Designing a minibinder against an archaeal CopG domain protein

The site posed an awkward chemical problem: greasy side chains on its helices lay interspersed with charged and polar groups. A binder had to cover the former without stripping the latter of water and leaving them unpaired. The target was a ribbon-helix-helix CopG domain-containing protein from Archaea.

Target sequence: MGTKSKTVHLPEELLKVVERKVRTEKINESAAIRHLLSLGAEDYAIELFKNGKITLNEAAELAGKSLREMIDSLHEHGVRGNLRMDQQKKALKFVREKTNQS

Starting minibinder: MSKEERKRKIKEKLEEAEVLKEQLEIVESVVKDKEARDYVKEGLKIIAEVENVDDVEELSKILYRARILLQQSGEFNDPNAPEGWAKFVLKNL

Modelled complex:
Amino acid sequence: MGTKSKTVHLPEELLKVVERKVRTEKINESAAIRHLLSLGAEDYAIELFKNGKITLNEAAELAGKSLREMIDSLHEHGVRGNLRMDQQKKALKFVREKTNQS
Amino acid sequence: MSKEERKRKIKEKLEEAEVLKEQLEIVESVVKDKEARDYVKEGLKIIAEVENVDDVEELSKILYRARILLQQSGEFNDPNAPEGWAKFVLKNL
């Protein structure tokens, strides 16, 4: 995928963040802005996913991540994935009994 | 962490993996939606990785990934996900 130029007016507070990143990481301004936008895109994708607005695949696409990378990002951001194992075992037993499986 | 504590935690996580694997297999047998099937298939691929892992932290990550994919493969993102899974499977038999 190629890149396109976009012109935006940034508030002074964001310009200071960009300038600090340029100085600290020794990268050009365009790279600094891209990195900051990528971090924001990830946070935004997580927000949309947590609120049920988009699917997991859509979140991965927005964040520019593989499915596995997106799931790891969800984990790092504290998105709940823990289920009680005792309840999972009971649910499995219940389904087996209803379908005559052991 | 002691050697006994580490061994116990690994055993617990492998037991969880067997439960998740069976749940994923059952969902695979009933789910018709393509995206949901893709999640289940990816979950089964991930859960198989547990046989090559002897680290508590890595097992935890594998289990998290499998749990998320199991949840996304059906309409059970509710905090009561265990009950939702059973209802989803029985509805789609």
């Amino acid at each position: 995928m190629g890149t396109k130029s976009k012109t935006v007016h940034l508030p002074e507070e964001l310009l200071k963040v960009v300038e600090r990143k340029v100085r600290t990481e020794k990268i050009n301004e365009s790279a600094a802005i891209r990195h900051l936008l990528s971090l924001g895109a990830e946070d935004y994708a997580i927000e949309l996913f947590k609120n049920g607005k988009i699917t997991l695949n859509e979140a991965a696409e927005l964040a520019g991540k593989s499915l596995r990378e997106m799931i790891d990002s969800l984990h790092e951001h504290g998105v709940r994935g823990n289920l009680r194992m005792d309840q999972q075992k009971k649910a499995l037993k219940f389904v087996r009994e209803k379908t005559n499986q052991s | 962490m002691s050697k006994e504590e580490r061994k116990r935690k690994i055993k617990e996580k492998l037991e969880e993996a067997e439960v998740l694997k069976e749940q994923l297999e059952i969902v695979e047998s009933v789910v018709k939606d393509k995206e949901a099937r893709d999640y289940v298939k990816e979950g089964l691929k991930i859960i198989a990785e547990v046989e090559n892992v002897d680290d508590v932290e890595e097992l935890s990550k594998i289990l998290y990934r499998a749990r998320i994919l199991l949840q996304q493969s059906g309409e059970f993102n509710d905090p009561n996900a265990p009950e939702g899974w059973a209802k989803f499977v029985l509805k789609n038999l």

All structures and binding outcomes here came from computational prediction, not from measurement. Each candidate carried substitutions in the binder and was compared with the parent sequence, the best design up to that point.

1. The predicted effect of isoleucine 26 to leucine on binding was neutral. In the binder's first helix, Ile26 had only grazed target Leu92, whereas leucine rested against Arg96. Binder Leu90 gained contact with target Val95, but salt bridges to target Lys89 and Arg96 disappeared, so gains and losses may have cancelled. The parent sequence stayed.

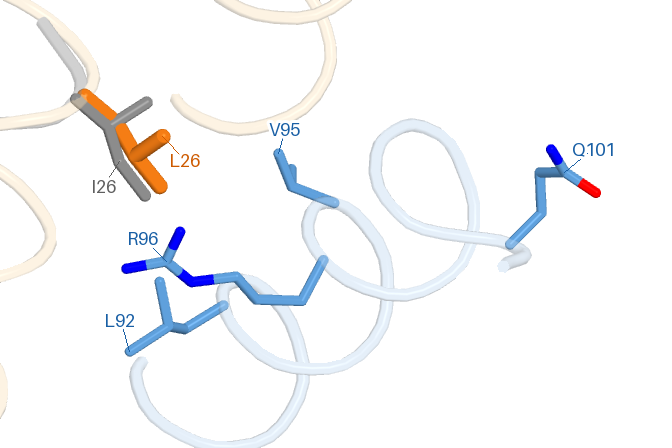
Isoleucine 26 to leucine near target Leu92 and Arg96, with the old side chain gray, the new one orange and target residues blue. Each close-up shows one of several predicted models, with close polar atoms joined by dashes; some don't hold up in repeat predictions, and the text doesn't count them.

2. Proline 82 to alanine seemed binding-neutral in the model. Both residues sat against target Gln87 and Gln88 from the fourth helix, suggesting that this contact did not need the proline ring. Proline was retained.

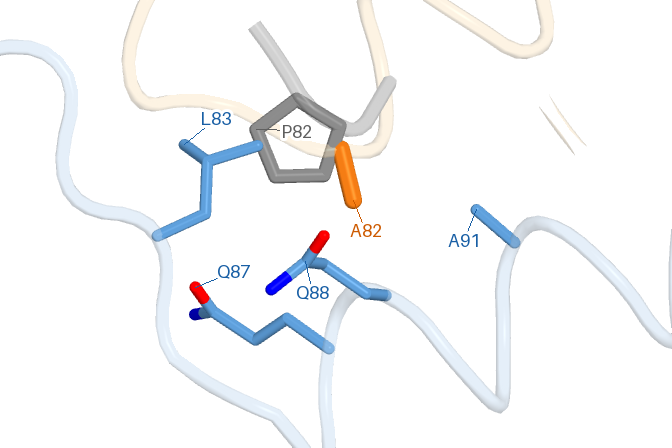
Proline 82 to alanine beside target Gln87 and Gln88.

3. Arginine 65 to isoleucine was worth a look, because it severely impaired predicted binding. Arg65, in the third helix, had lain against target Ile71 and formed a salt bridge with Asp72, despite the like charge of nearby Arg68. The candidate could not be placed reliably on the target, plausibly because isoleucine lacked arginine's reach and charge.

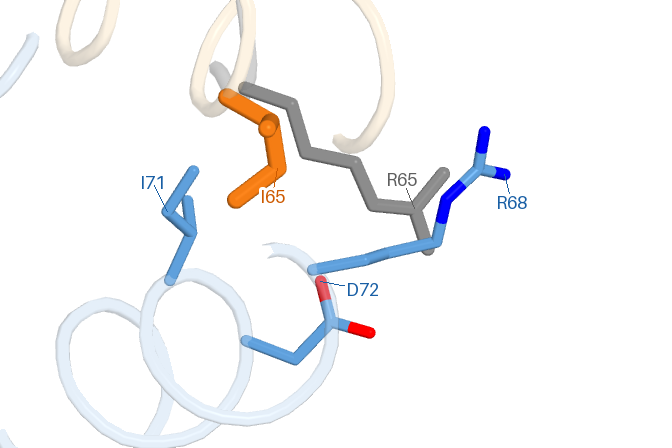
Arginine 65 to isoleucine, overlaid on the parent's pose, with target Arg68, Ile71 and Asp72.

4. Here is what tyrosine 64 to histidine plus proline 79 to glutamine did: it lowered predicted affinity. Tyr64, in the third helix, had touched target Ile71, His75 and Gly81 and hydrogen-bonded to the backbone of His75 and Val79. Pro79, in a binder loop, had just brushed target Arg80. The shorter histidine might have fallen short of those backbone groups, but the candidate's placement was uncertain and neither substitution could be blamed alone.

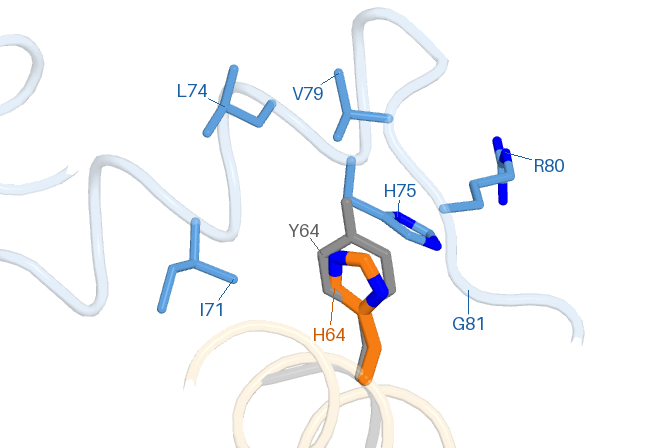
Tyrosine 64 to histidine among target Ile71, His75, Val79 and Gly81.

5. With glutamine 71 changed to glutamate, the modelled interaction was favoured. Gln71, in the third helix, had hardly reached the target's loop. Glutamate settled against its Gly81, Asn82 and Leu83 and hydrogen-bonded to the backbone of the last two, probably because a carboxylate is a good acceptor for backbone NH groups. Binder Leu20 and Leu70 also gained contacts, while Tyr64 and Arg67 let go of target Gly81. This became the parent sequence.

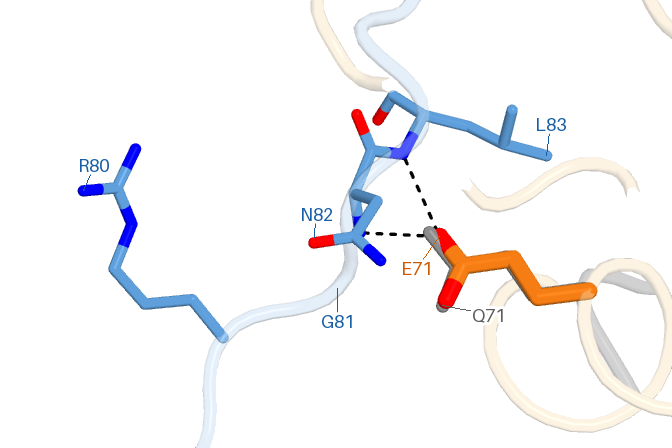
Glutamine 71 to glutamate at target Gly81, Asn82 and Leu83.

6. The effect of aspartate 38 to glutamine on computed binding was favourable. Asp38, in the second helix, had no lasting partner on the target. Glutamine, one carbon longer and able to both donate and accept hydrogen bonds, formed one with target Asn57. It was carried forward.

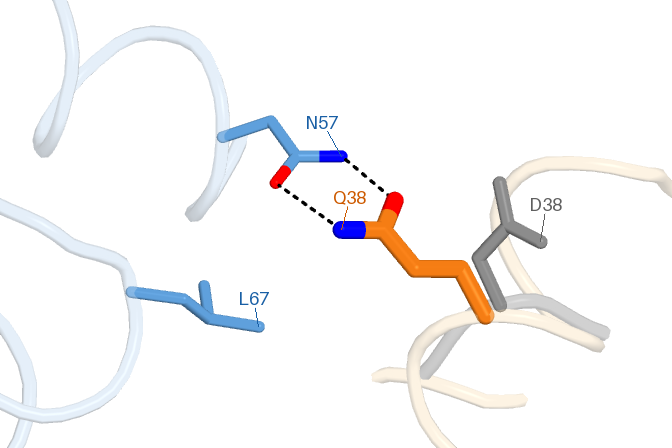
Aspartate 38 to glutamine near target Asn57 and Leu67.

7. Arginine 65 to tyrosine together with glutamate 71 to leucine seemed to hurt predicted binding badly. Tyr65 lay against target Arg68, Ile71 and Asp72, but offered Asp72 only a hydrogen bond in place of the salt bridge. Leu71 lost hold of the target loop, and the contacts from binder Leu20 and Leu70 vanished too. Either lost charge could have contributed, and the pair was discarded.

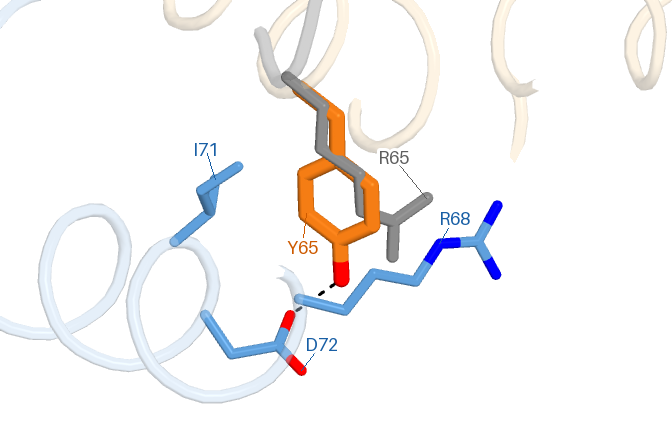
Arginine 65 to tyrosine against target Arg68, Ile71 and Asp72.

8. Proline 79 to leucine impaired modelled binding. In this parent sequence, the loop proline rested on target Asn82, while leucine made no consistent contact. The rigid ring may have held the binder's loop where it could meet the target.

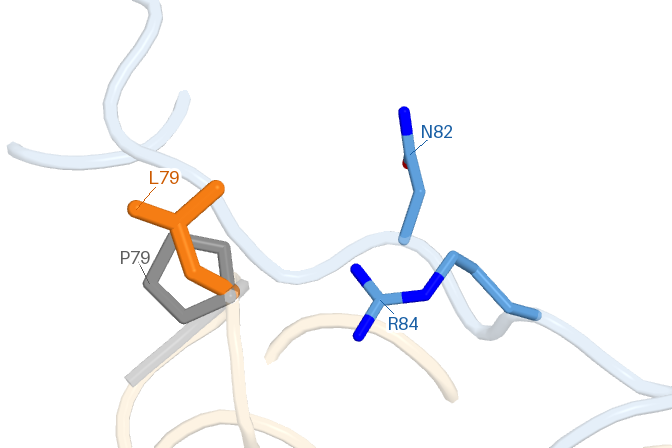
Proline 79 to leucine near target Asn82 and Arg84.

9. Changing glutamine 23 to histidine lowered predicted affinity. Gln23, in the first helix, had touched and hydrogen-bonded to target Gln88. Histidine bonded to that residue's backbone and also reached Leu92, while binder Glu35 stopped packing against target Asn57. The contacts offered no clear explanation for the decline.

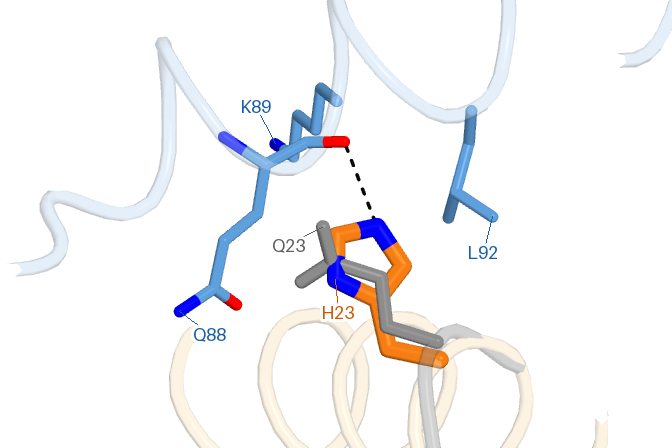
Glutamine 23 to histidine beside target Gln88 and Leu92.

10. Under the glutamine 72 to lysine substitution, the computed interaction was disfavoured. From the third helix, Gln72 had covered target Phe49 and Leu56, but lysine kept only Phe49. A charged tip probably suited this greasy patch less than a neutral amide did.

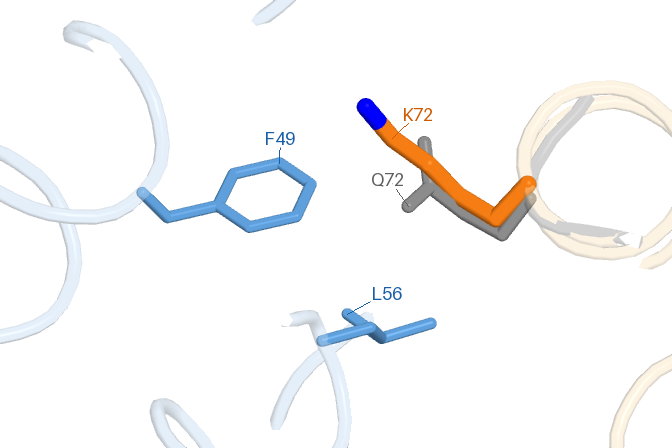
Glutamine 72 to lysine at target Phe49 and Leu56.

11. The predicted effect of glutamate 71 to methionine was detrimental. The hydrogen bonds to the backbone of target Asn82 and Leu83 disappeared, and methionine merely skimmed Arg80 and Gly81. Binder Leu20 and Leu70 again lost their contacts, and new ones elsewhere, including Arg67 to target Gly81, did not compensate. This single substitution supported the idea that the loop needed a strong hydrogen-bond acceptor.

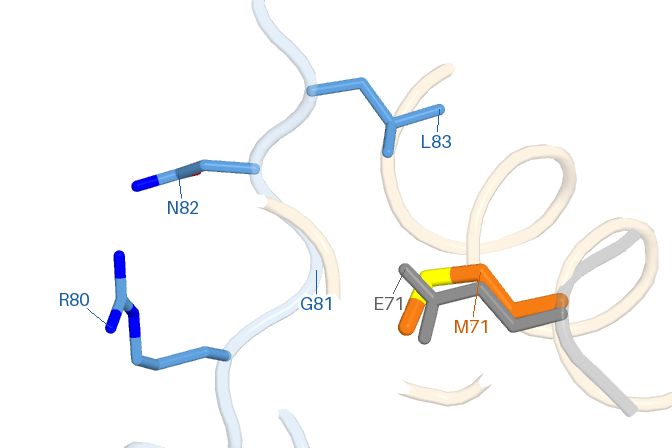
Glutamate 71 to methionine along the target loop from Arg80 to Leu83.

12. Arginine 67 to glutamate seemed to help binding in the model. Arg67, a helical turn from binder Glu71, had been touching only target Leu83. Glutamate kept that contact, added Gly81 and hydrogen-bonded to the backbone of Asn82 and Leu83. The loop apparently had room for a second carboxylate, perhaps helped by its flanking arginines. This candidate became the parent sequence.

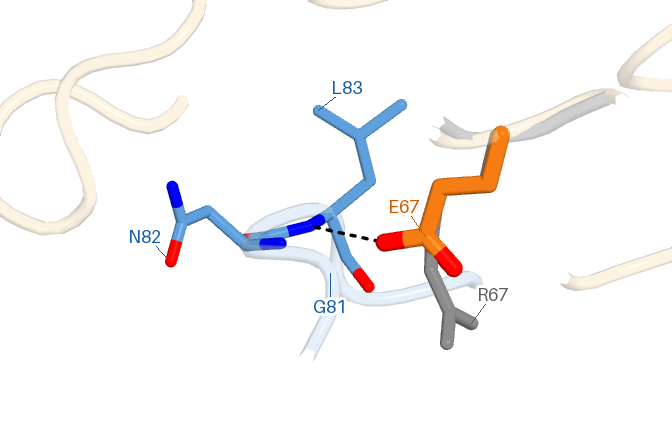
Arginine 67 to glutamate at target Gly81, Asn82 and Leu83.

13. Glutamate 35 to serine with glutamate 42 to tyrosine, both in the second helix, impaired predicted binding. Glu35 had hydrogen-bonded to target Thr55 and Asn57, which the short serine failed to engage. Tyr42 leaned on target Leu67 just as Glu42 had. The lost bonds were a likely cause, though neither substitution was tested alone.

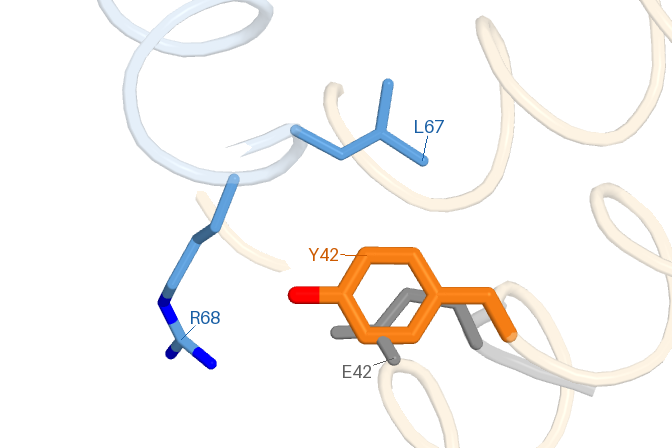
Glutamate 42 to tyrosine near target Leu67 and Arg68.

14. Here is what glutamine 23 to histidine did in the newer parent sequence: it again lowered predicted affinity. Histidine preserved both the packing and a hydrogen bond with target Gln88. Elsewhere, binder Glu71 gained a bond to target Asn82, but Glu67 lost its grip on the loop backbone. The cost may therefore have been indirect.

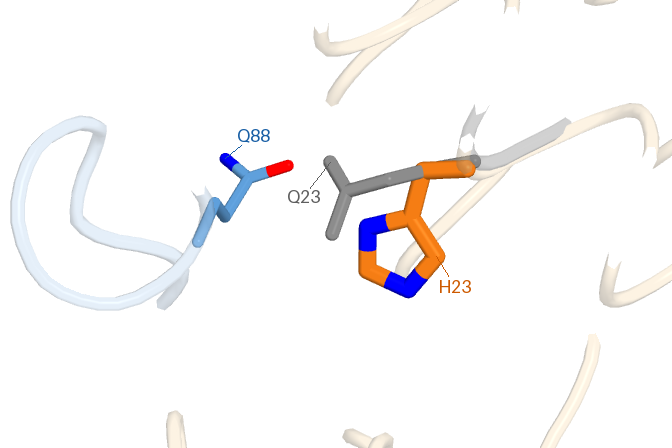
Glutamine 23 to histidine beside target Gln88.

15. With glutamine 23 changed to tyrosine and arginine 65 to leucine, the modelled interaction was strongly disfavoured. The substitutions removed the side chains that had bonded to target Gln88 and Asp72, and no dependable binding arrangement emerged. The result fitted earlier losses at both positions without separating their effects.

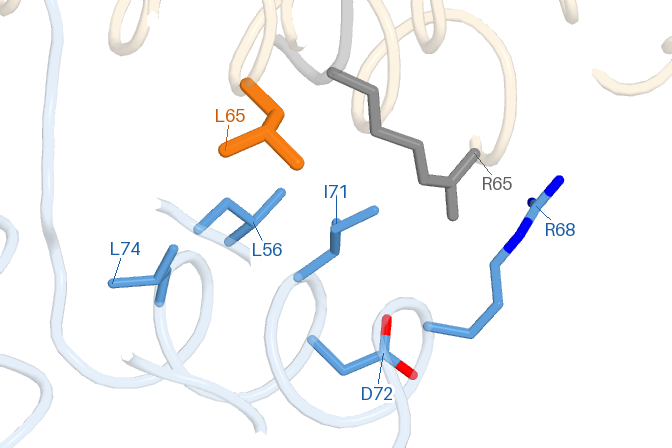
Arginine 65 to leucine near target Arg68, Ile71 and Asp72.

16. The effect of leucine 20 to tyrosine plus proline 82 to aspartate on predicted binding was favourable. In the first helix, Tyr20 lay against target Met85 as leucine had. Asp82 traded proline's contacts with target Gln87 and Gln88 for a salt bridge to Arg84. Either the new charge pair or an aromatic ring against methionine could have helped, and both were kept.

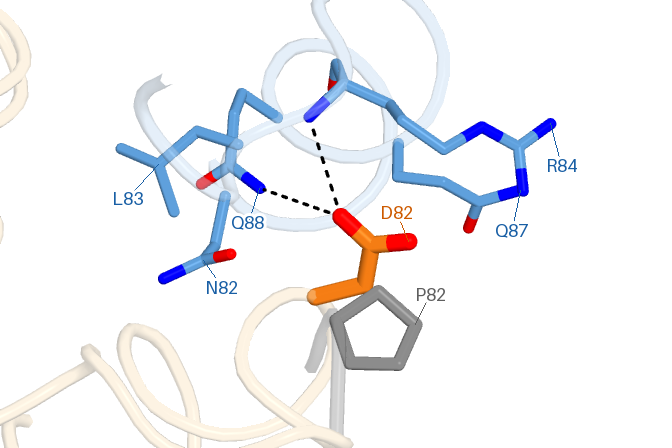
Proline 82 to aspartate near target Arg84, Gln87 and Gln88.

That last candidate was the best overall, carrying Tyr20, Gln38, Glu67, Glu71 and Asp82. It was predicted to bind far better than the starting design, with a confidently modelled interface.

Final sequence: MSKEERKRKIKEKLEEAEVYKEQLEIVESVVKDKEARQYVKEGLKIIAEVENVDDVEELSKILYRAEILLEQSGEFNDPNADEGWAKFVLKNL

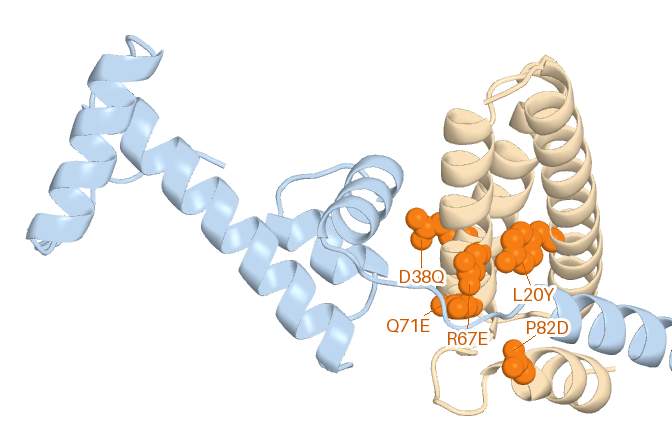
The final complex, with the target pale blue, the binder pale orange and the side chains that differ from the start as orange spheres.

For this target, the predictions favoured glutamates at binder positions 67 and 71, facing the backbone of target Asn82 and Leu83, and arginine at 65, paired with target Asp72. They favoured glutamine at 38 for target Asn57, at 23 for Gln88, and at 72 over Phe49 and Leu56, along with proline at 79. Support for Tyr20, Glu35, Tyr64 and Asp82 came from double substitutions and was less certain. Binder Val19, Tyr39, Ile68 and Trp85 supplied hydrophobic packing from start to finish but were never varied.

The predictions argued against hydrophobic replacements at 65 and 71, rings at 23, lysine at 72 and leucine at 79. Overall, they favoured keeping the greasy contacts while giving the target's polar groups, especially its loop backbone, well-matched partners.